# Side-chain changes in a nanobody designed against an HTH-like domain-containing protein

The target was an HTH-like domain-containing protein from Alphaproteobacteria.

Target sequence, possibly a single domain: MRLEDAAKALRAMYDDPATGKAVSIHLFGIRYADSLKGMPLEEIVIRAGLPKSYQTEVRKGINLARHVVEK

Starting nanobody, numbered sequentially like the target: QVQLVEYGGGSVQAGGYLRLSCVASGSSIDYLDMGWYRQAPGKERELVASITIGLPANYADSVKGRFTISRDNAKNTVYLQMNSLKPEDTAVYYCAARTPLRRRYAYWGQGTQVTVSS

Structure prediction before any mutation:
Amino acid sequence: MRLEDAAKALRAMYDDPATGKAVSIHLFGIRYADSLKGMPLEEIVIRAGLPKSYQTEVRKGINLARHVVEK
Amino acid sequence: QVQLVEYGGGSVQAGGYLRLSCVASGSSIDYLDMGWYRQAPGKERELVASITIGLPANYADSVKGRFTISRDNAKNTVYLQMNSLKPEDTAVYYCAARTPLRRRYAYWGQGTQVTVSS
């Protein structure tokens, strides 16, 4: 997955009114966990127009992916 | 808010090919999940192909290997390349879009007819 595509996916999920902002970041990490391996999470978050500290929330979602699935 | 218009439908002989286009307006397809559905007379609408942002395309088993979904983000357009067409591919084809956390497609085009004769 390209860095730009990851940033667009994160922004799209963050802006989606279907769920809350924090939950959307965790769901991004869950959905894209395999695709995000080895990728610079800080750069993705910054390109998505989000505070760089949100990379922690993305990492939590990635860590959850082996224990949960999206409904 | 998002408007979708399909192009490229028509009549072809079995074994032929068509390319459908779906031009979006009101929002960029960069931020949408896009899909193609079809509905044959007397049948329920079915998913043909879909594209989720950053993930591989997904296809119905009946079209896998014959149909290809693609994006041109610069033109805000999604395509369906249909090869090796069969009479059972005859249907109205609809372009659909959703935001990535919605389960249901909320935005639909008016459809384009594809007819495949033997």

Nothing was measured experimentally, and all structures and binding effects are computational predictions.

(1) The first round combined L55→R and P100→V. In the starting design, which served as the reference, CDR2 residue L55 lay against target R31 and Y32. CDR3 residue P100 rested on target A12 and M13, touched D16 and made a backbone hydrogen bond to R31. In the variant, predicted recognition of the target was far poorer than in the reference. No reliable binding geometry emerged. Placing an arginine beside target R31 and removing the rigid proline could each have contributed.

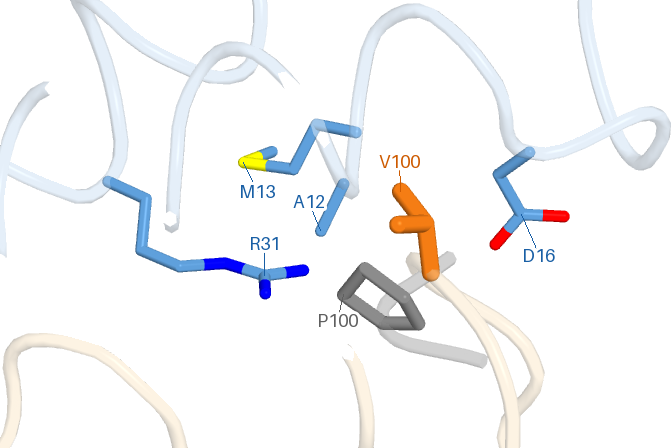
P100→V, laid onto the earlier design's pose near target A12, M13, D16 and R31, with the old side chain gray, the new one orange and target residues blue. The close-ups each come from a single predicted structure, whose polar contacts are dashed; only those that persist from model to model count as bonds in the text.

(2) I53→V shortened a CDR2 residue that contacted target A9 and hydrogen-bonded through its backbone to target Y32. The change was predicted to destabilize the complex and was not kept. The nanobody's placement became uncertain. Valine is isoleucine less one carbon, which suggested that the extra reach mattered opposite a side chain as small as that of target A9.

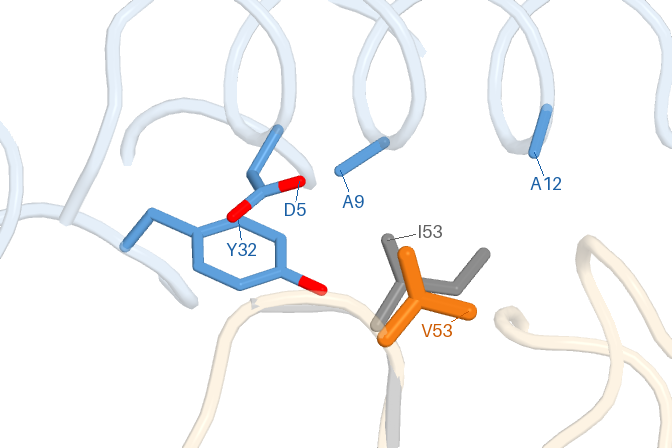
I53→V with target D5, A9, A12 and Y32.

(3) D30→N was paired with I53→Y. D30, in CDR1, lay along target K8 and formed a salt bridge with it, while I53 met target A9. There was reason to expect much weaker binding, and the reference stood. The variant had no well-defined bound position. Neutral asparagine cannot preserve a salt bridge, and tyrosine may have been too bulky beside target A9, but the two effects were not separated.

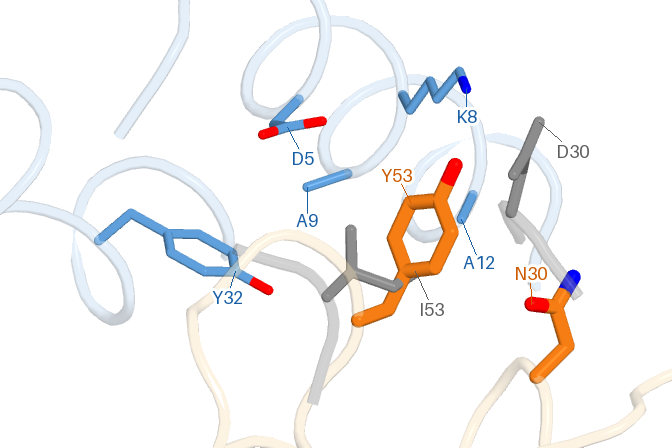
I53→Y and D30→N with target D5, K8, A9, A12 and Y32.

(4) L55→N and P100→L replaced the leucine on target R31 and Y32 and the proline on target A12 and M13. So changed, the nanobody was expected to bind far less strongly, and both changes were dropped. Its contacts could not be assigned. Asparagine offers little nonpolar surface to a tyrosine ring, and leucine lacks proline's backbone constraint, so either might have been responsible.

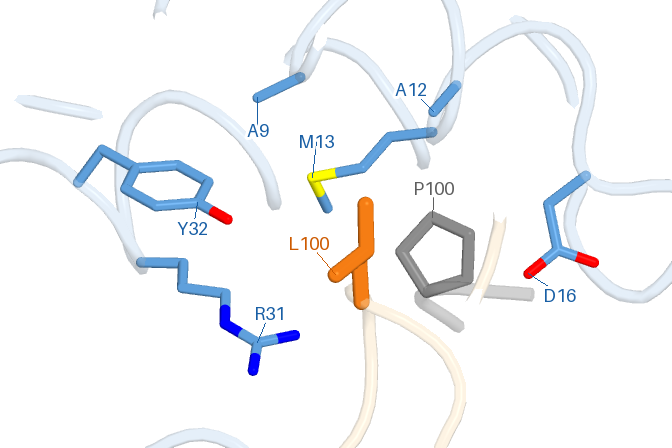
P100→L with target A9, A12, M13, D16, R31 and Y32.

(5) I53→L and L101→I exchanged two residues for their isomers. I53 contacted target A9, while CDR3 residue L101 sat among target M13, D16, S24 and L27, with a backbone hydrogen bond to D16. Computed recognition was poorer than in the reference, which was retained. No dependable model of the complex resulted. Because size and hydrophobicity were essentially conserved, side-chain branching probably mattered at one or both positions.

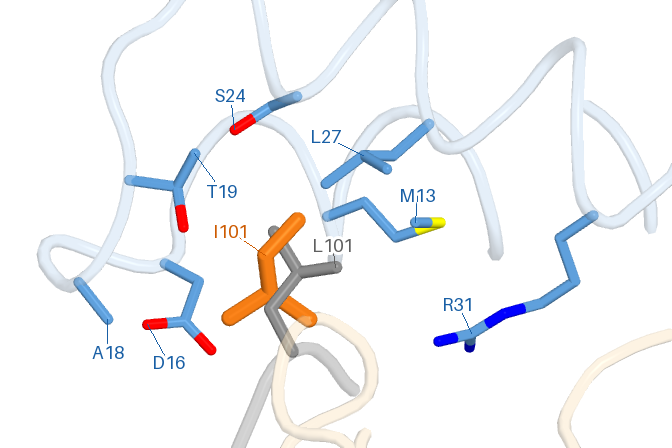
L101→I among target residues including M13, D16, S24 and L27.

(6) L55→Y enlarged the side chain on target R31 and Y32, and T99→L replaced a CDR3 threonine that touched and hydrogen-bonded to target D16. The modelled outcome was a greatly destabilized complex, and neither change was kept. The binding mode was unresolved. Crowding at either site was plausible, and leucine would be a poor neighbour for the carboxylate of target D16.

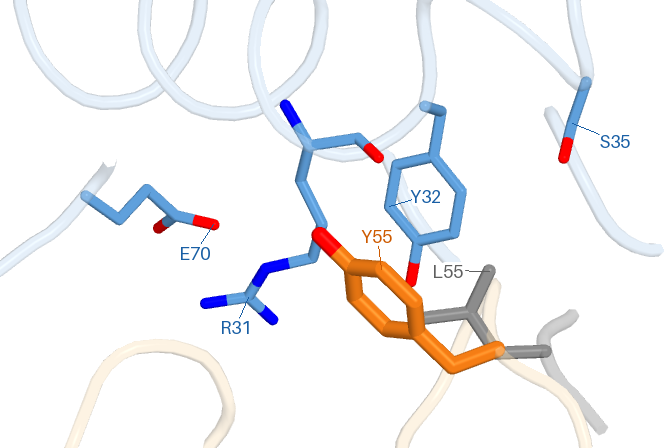
L55→Y, laid onto the earlier design's pose, with target R31, Y32, S35 and E70.

(7) S28→N in CDR1 and A57→T in CDR2 altered two residues without persistent target contacts. The calculations gave reason to expect weaker binding, so the starting design remained the reference. The variant could not be placed reliably, and the contacts did not explain the decline.

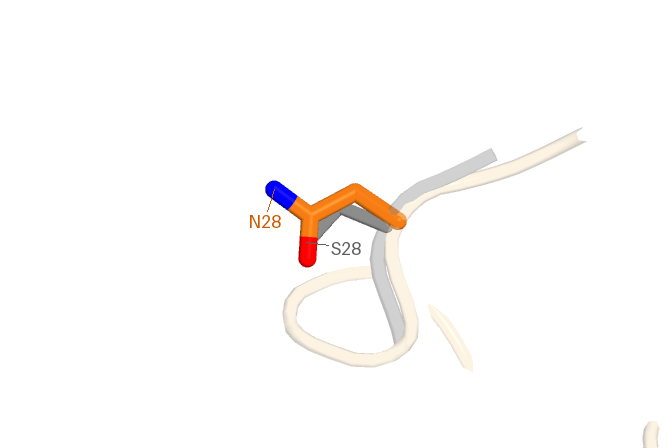
S28→N, with no target residue near enough to be drawn.

(8) T52→D introduced a carboxylate at a CDR2 position that only grazed target R31 and Y32. With this change, the nanobody was predicted to bind far more strongly, and it became the reference. D52 formed a salt bridge with target R31. Binder D33 also paired with that arginine, and binder R102 with target D16, although binder R98 now brought a like charge near target R31. Binder T99 no longer packed against target D16, and binder L101 lost its backbone bond to D16 and its contact with target S24. The gain belonged to this single change, most likely because it gave target R31 a well-placed countercharge.

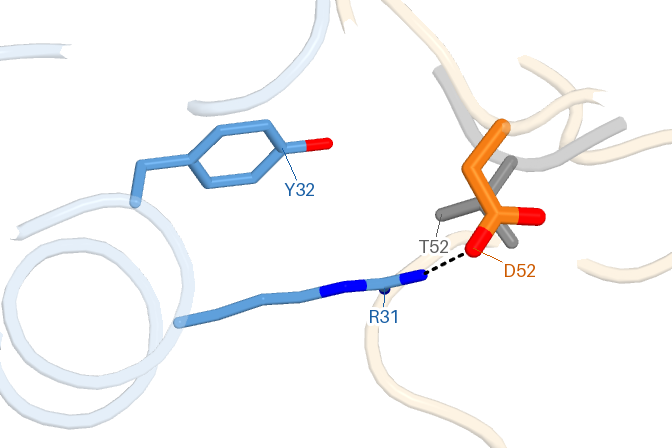
T52→D with target R31 and Y32.

(9) D33→A and R98→K were added to the D52 design. CDR1 residue D33 had a salt bridge with target R31, and the positive charge of CDR3 residue R98 lay near the same arginine. Predicted recognition improved over the reference, and both changes were carried forward. Neither new residue contacted the target consistently. Binder L55 regained contact with target R31, while T99 recovered its packing and L101 its backbone bond at target D16. Binder I53 lost a contact with target D5, and binder R102 lost its salt bridge to D16 and its contact with target A18. Relief of repulsion may have outweighed the loss of a second acidic partner for target R31, although neither change was tested alone.

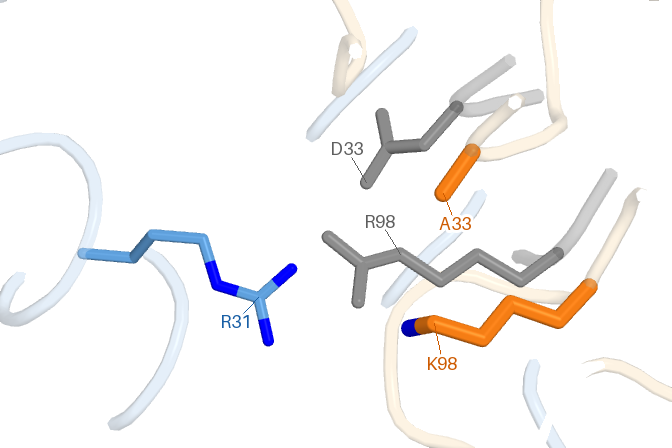
D33→A and R98→K with target R31.

(10) P100→V was made alone in the new reference, where the proline rested on target A12 and M13 and its backbone bonded to target R31. The computed outcome was a less stable complex, and proline was retained. V100 preserved those contacts and added a backbone hydrogen bond to target D16, but D16 lost its packing with binder T99 and a backbone bond from binder R102. Proline probably helped hold CDR3 in a shape that positioned the neighbouring residues.

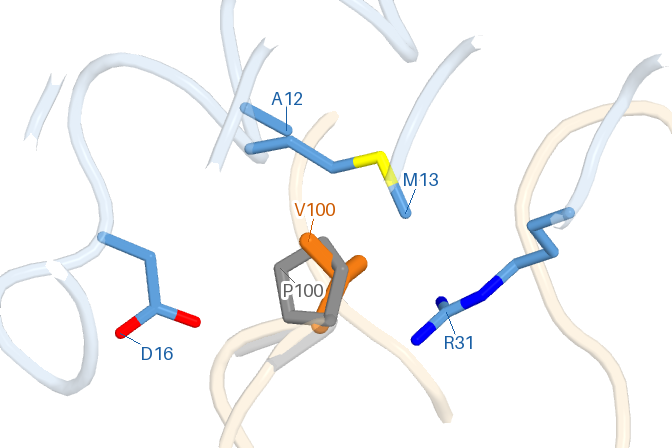
P100→V with target A12, M13, D16 and R31.

(11) Y31→W enlarged the CDR1 ring lying on target K8 and A12, and L55→I moved the branch point of the side chain on target R31 and Y32. Much weaker binding was to be expected, and the reference was unchanged. No convincing bound arrangement was found. The indole may have been too large, or β-branching may have spoiled the fit against target Y32. Every replacement of L55 so far had come with a second change, leaving its own contribution uncertain.

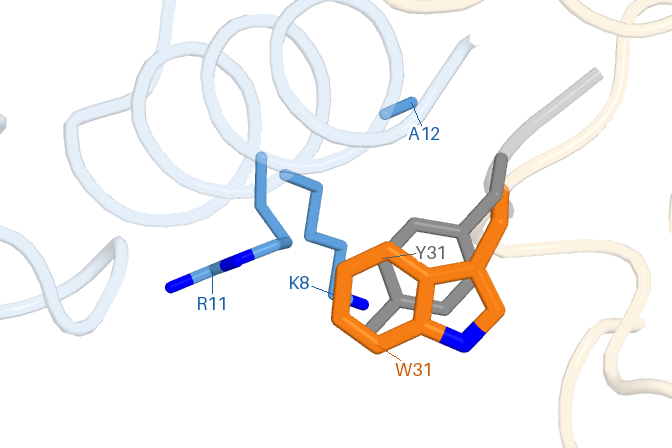
Y31→W with target K8, R11 and A12.

(12) D52→I replaced the aspartate paired with target R31, and T99→S trimmed the threonine that touched and hydrogen-bonded to target D16. The resulting nanobody was predicted to bind far less strongly and was set aside. Its position on the target was ill defined. Loss of the salt bridge seemed the likelier cause, since isoleucine offers an arginine no countercharge, whereas serine remains small and polar.

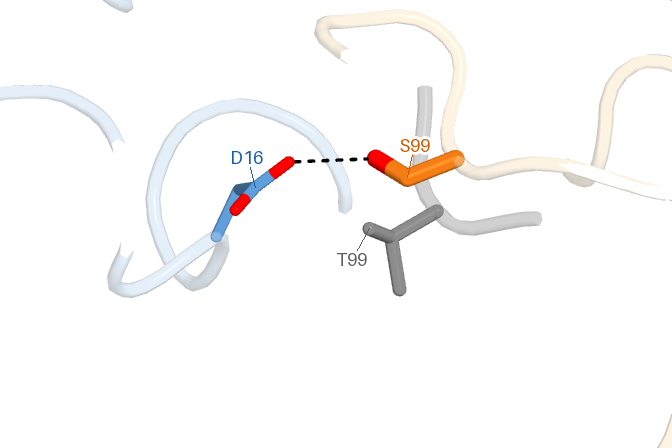
T99→S with target D16.

(13) I53→R and L101→K placed positive charges at the positions facing target A9 and the target patch of M13, D16, S24 and L27, respectively. Modelled recognition was far poorer than in the reference, and both changes were discarded. No trustworthy contacts could be identified. Long, charged side chains are costly to remove from water and probably suited these partly nonpolar sites badly, despite the nearby target D16.

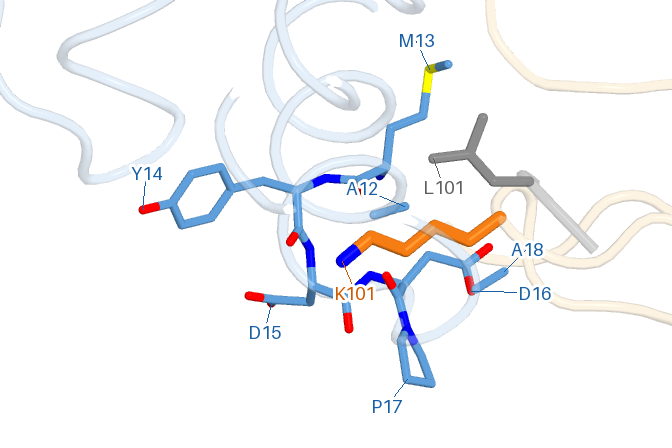
L101→K, laid onto the earlier design's pose, with target residues A12 through A18.

(14) G54→V added a side chain to a CDR2 glycine that only brushed target M1 and D5. This was predicted to destabilize the complex severely, and glycine was kept. V54 packed against target D5 and Y32, and binder D52 gained a hydrogen bond to Y32. However, target K8 lost its salt bridge and packing with binder D30, as well as its contact with binder Y31. The added bulk apparently shifted the nanobody, creating local contacts at the expense of more valuable ones in CDR1.

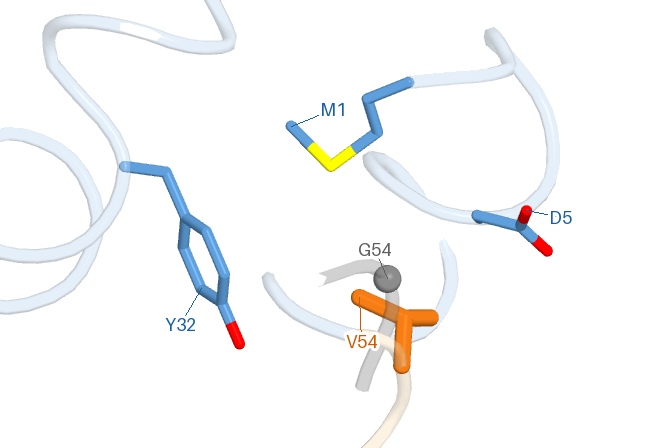
G54→V with target M1, D5 and Y32.

(15) Y31→L replaced the ring on target K8 and A12, and D52→E lengthened the acid paired with target R31. There was reason to expect binding neither appreciably stronger nor weaker, and the reference stood. L31 made only marginal contact with target A12, while E52 kept the salt bridge. Binder I53 gained contact with target D5, and binder G54 a backbone bond to target S35. Target D16 lost its packing with binder T99 and its backbone bond from binder R102. Charge seemed to matter more than length at position 52, although opposing effects of the two changes could have cancelled.

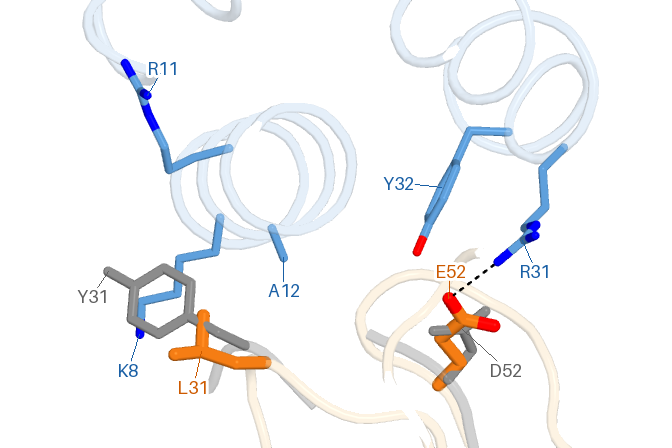
Y31→L and D52→E with target K8, R11, A12, R31 and Y32.

(16) T99→K and R102→Y altered two CDR3 residues that engaged target D16, the first by packing and a hydrogen bond, the second through its backbone. With these changes, the nanobody was expected to bind far less strongly, and neither was adopted. K99 found no lasting partner, and Y102 scarcely reached target D16. Lysine may have been too long for position 99 despite its complementary charge, and tyrosine removed a positive group from the vicinity of that aspartate.

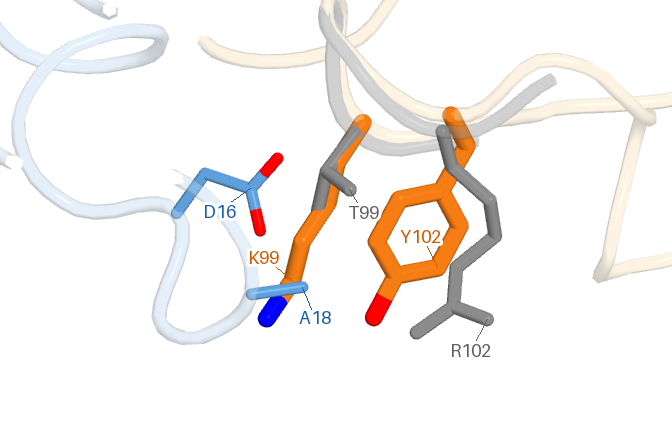
R102→Y and T99→K with target D16 and A18.

(17) S28→N was combined with T99→S. S28 had no regular target contact, whereas T99 touched and hydrogen-bonded to target D16. In this variant, predicted recognition was improved over the reference, and both changes were kept. Neither new residue held a steady contact. Binder L101 and R102 gave up their backbone bonds to target D16, but L101 reached target T19 and R102 formed a salt bridge with D16. A smaller residue at position 99 may have let CDR3 settle differently, although a contribution from N28 could not be excluded. Both changes had appeared in unfavorable pairs, in rounds 7 and 12, so the fate of a pair was a poor guide to its members.

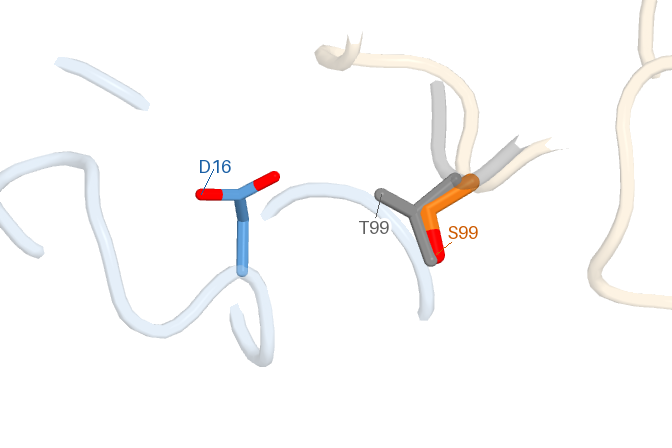
T99→S with target D16.

The best design overall came from round 17 and carried S28→N, D33→A, T52→D, R98→K and T99→S. It was predicted to bind far better than the starting nanobody, and its interface was modelled with confidence.

Final nanobody: QVQLVEYGGGSVQAGGYLRLSCVASGSNIDYLAMGWYRQAPGKERELVASIDIGLPANYADSVKGRFTISRDNAKNTVYLQMNSLKPEDTAVYYCAAKSPLRRRYAYWGQGTQVTVSS

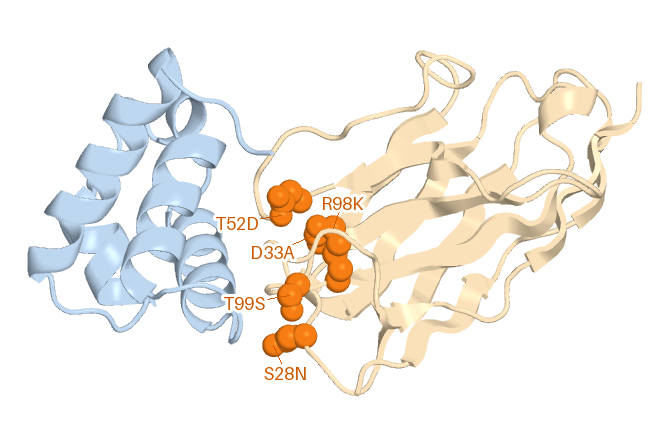
The whole final complex, with the target pale blue, the nanobody pale orange and side chains that differ from the start as orange spheres.

Taken together, the predictions favored a binder that met three target charges with opposite ones. The clearest preference was for an acid at binder position 52 facing target R31, with aspartate best supported and glutamate apparently tolerated. Binder D30 against target K8 and binder R102 against target D16 completed the set, although neither was changed alone. The favored packing residues were binder I53 on target A9, a rigid P100 on target A12 and M13, L55 on target R31 and Y32, and L101 around target M13 and L27, with the two leucines tested only in paired changes. Binder Y31 covered target K8, R11 and A12, though leucine was tolerated there alongside E52.

Around these contacts, the predictions favored glycine at binder position 54, a small polar residue at 99, and A33 together with K98. They disfavored valine at 53, 54 or 100. With less certainty, they also argued against positive charge near target R31, charged or reshaped side chains at binder positions 53, 55 and 101, and added bulk at binder positions 31 and 99.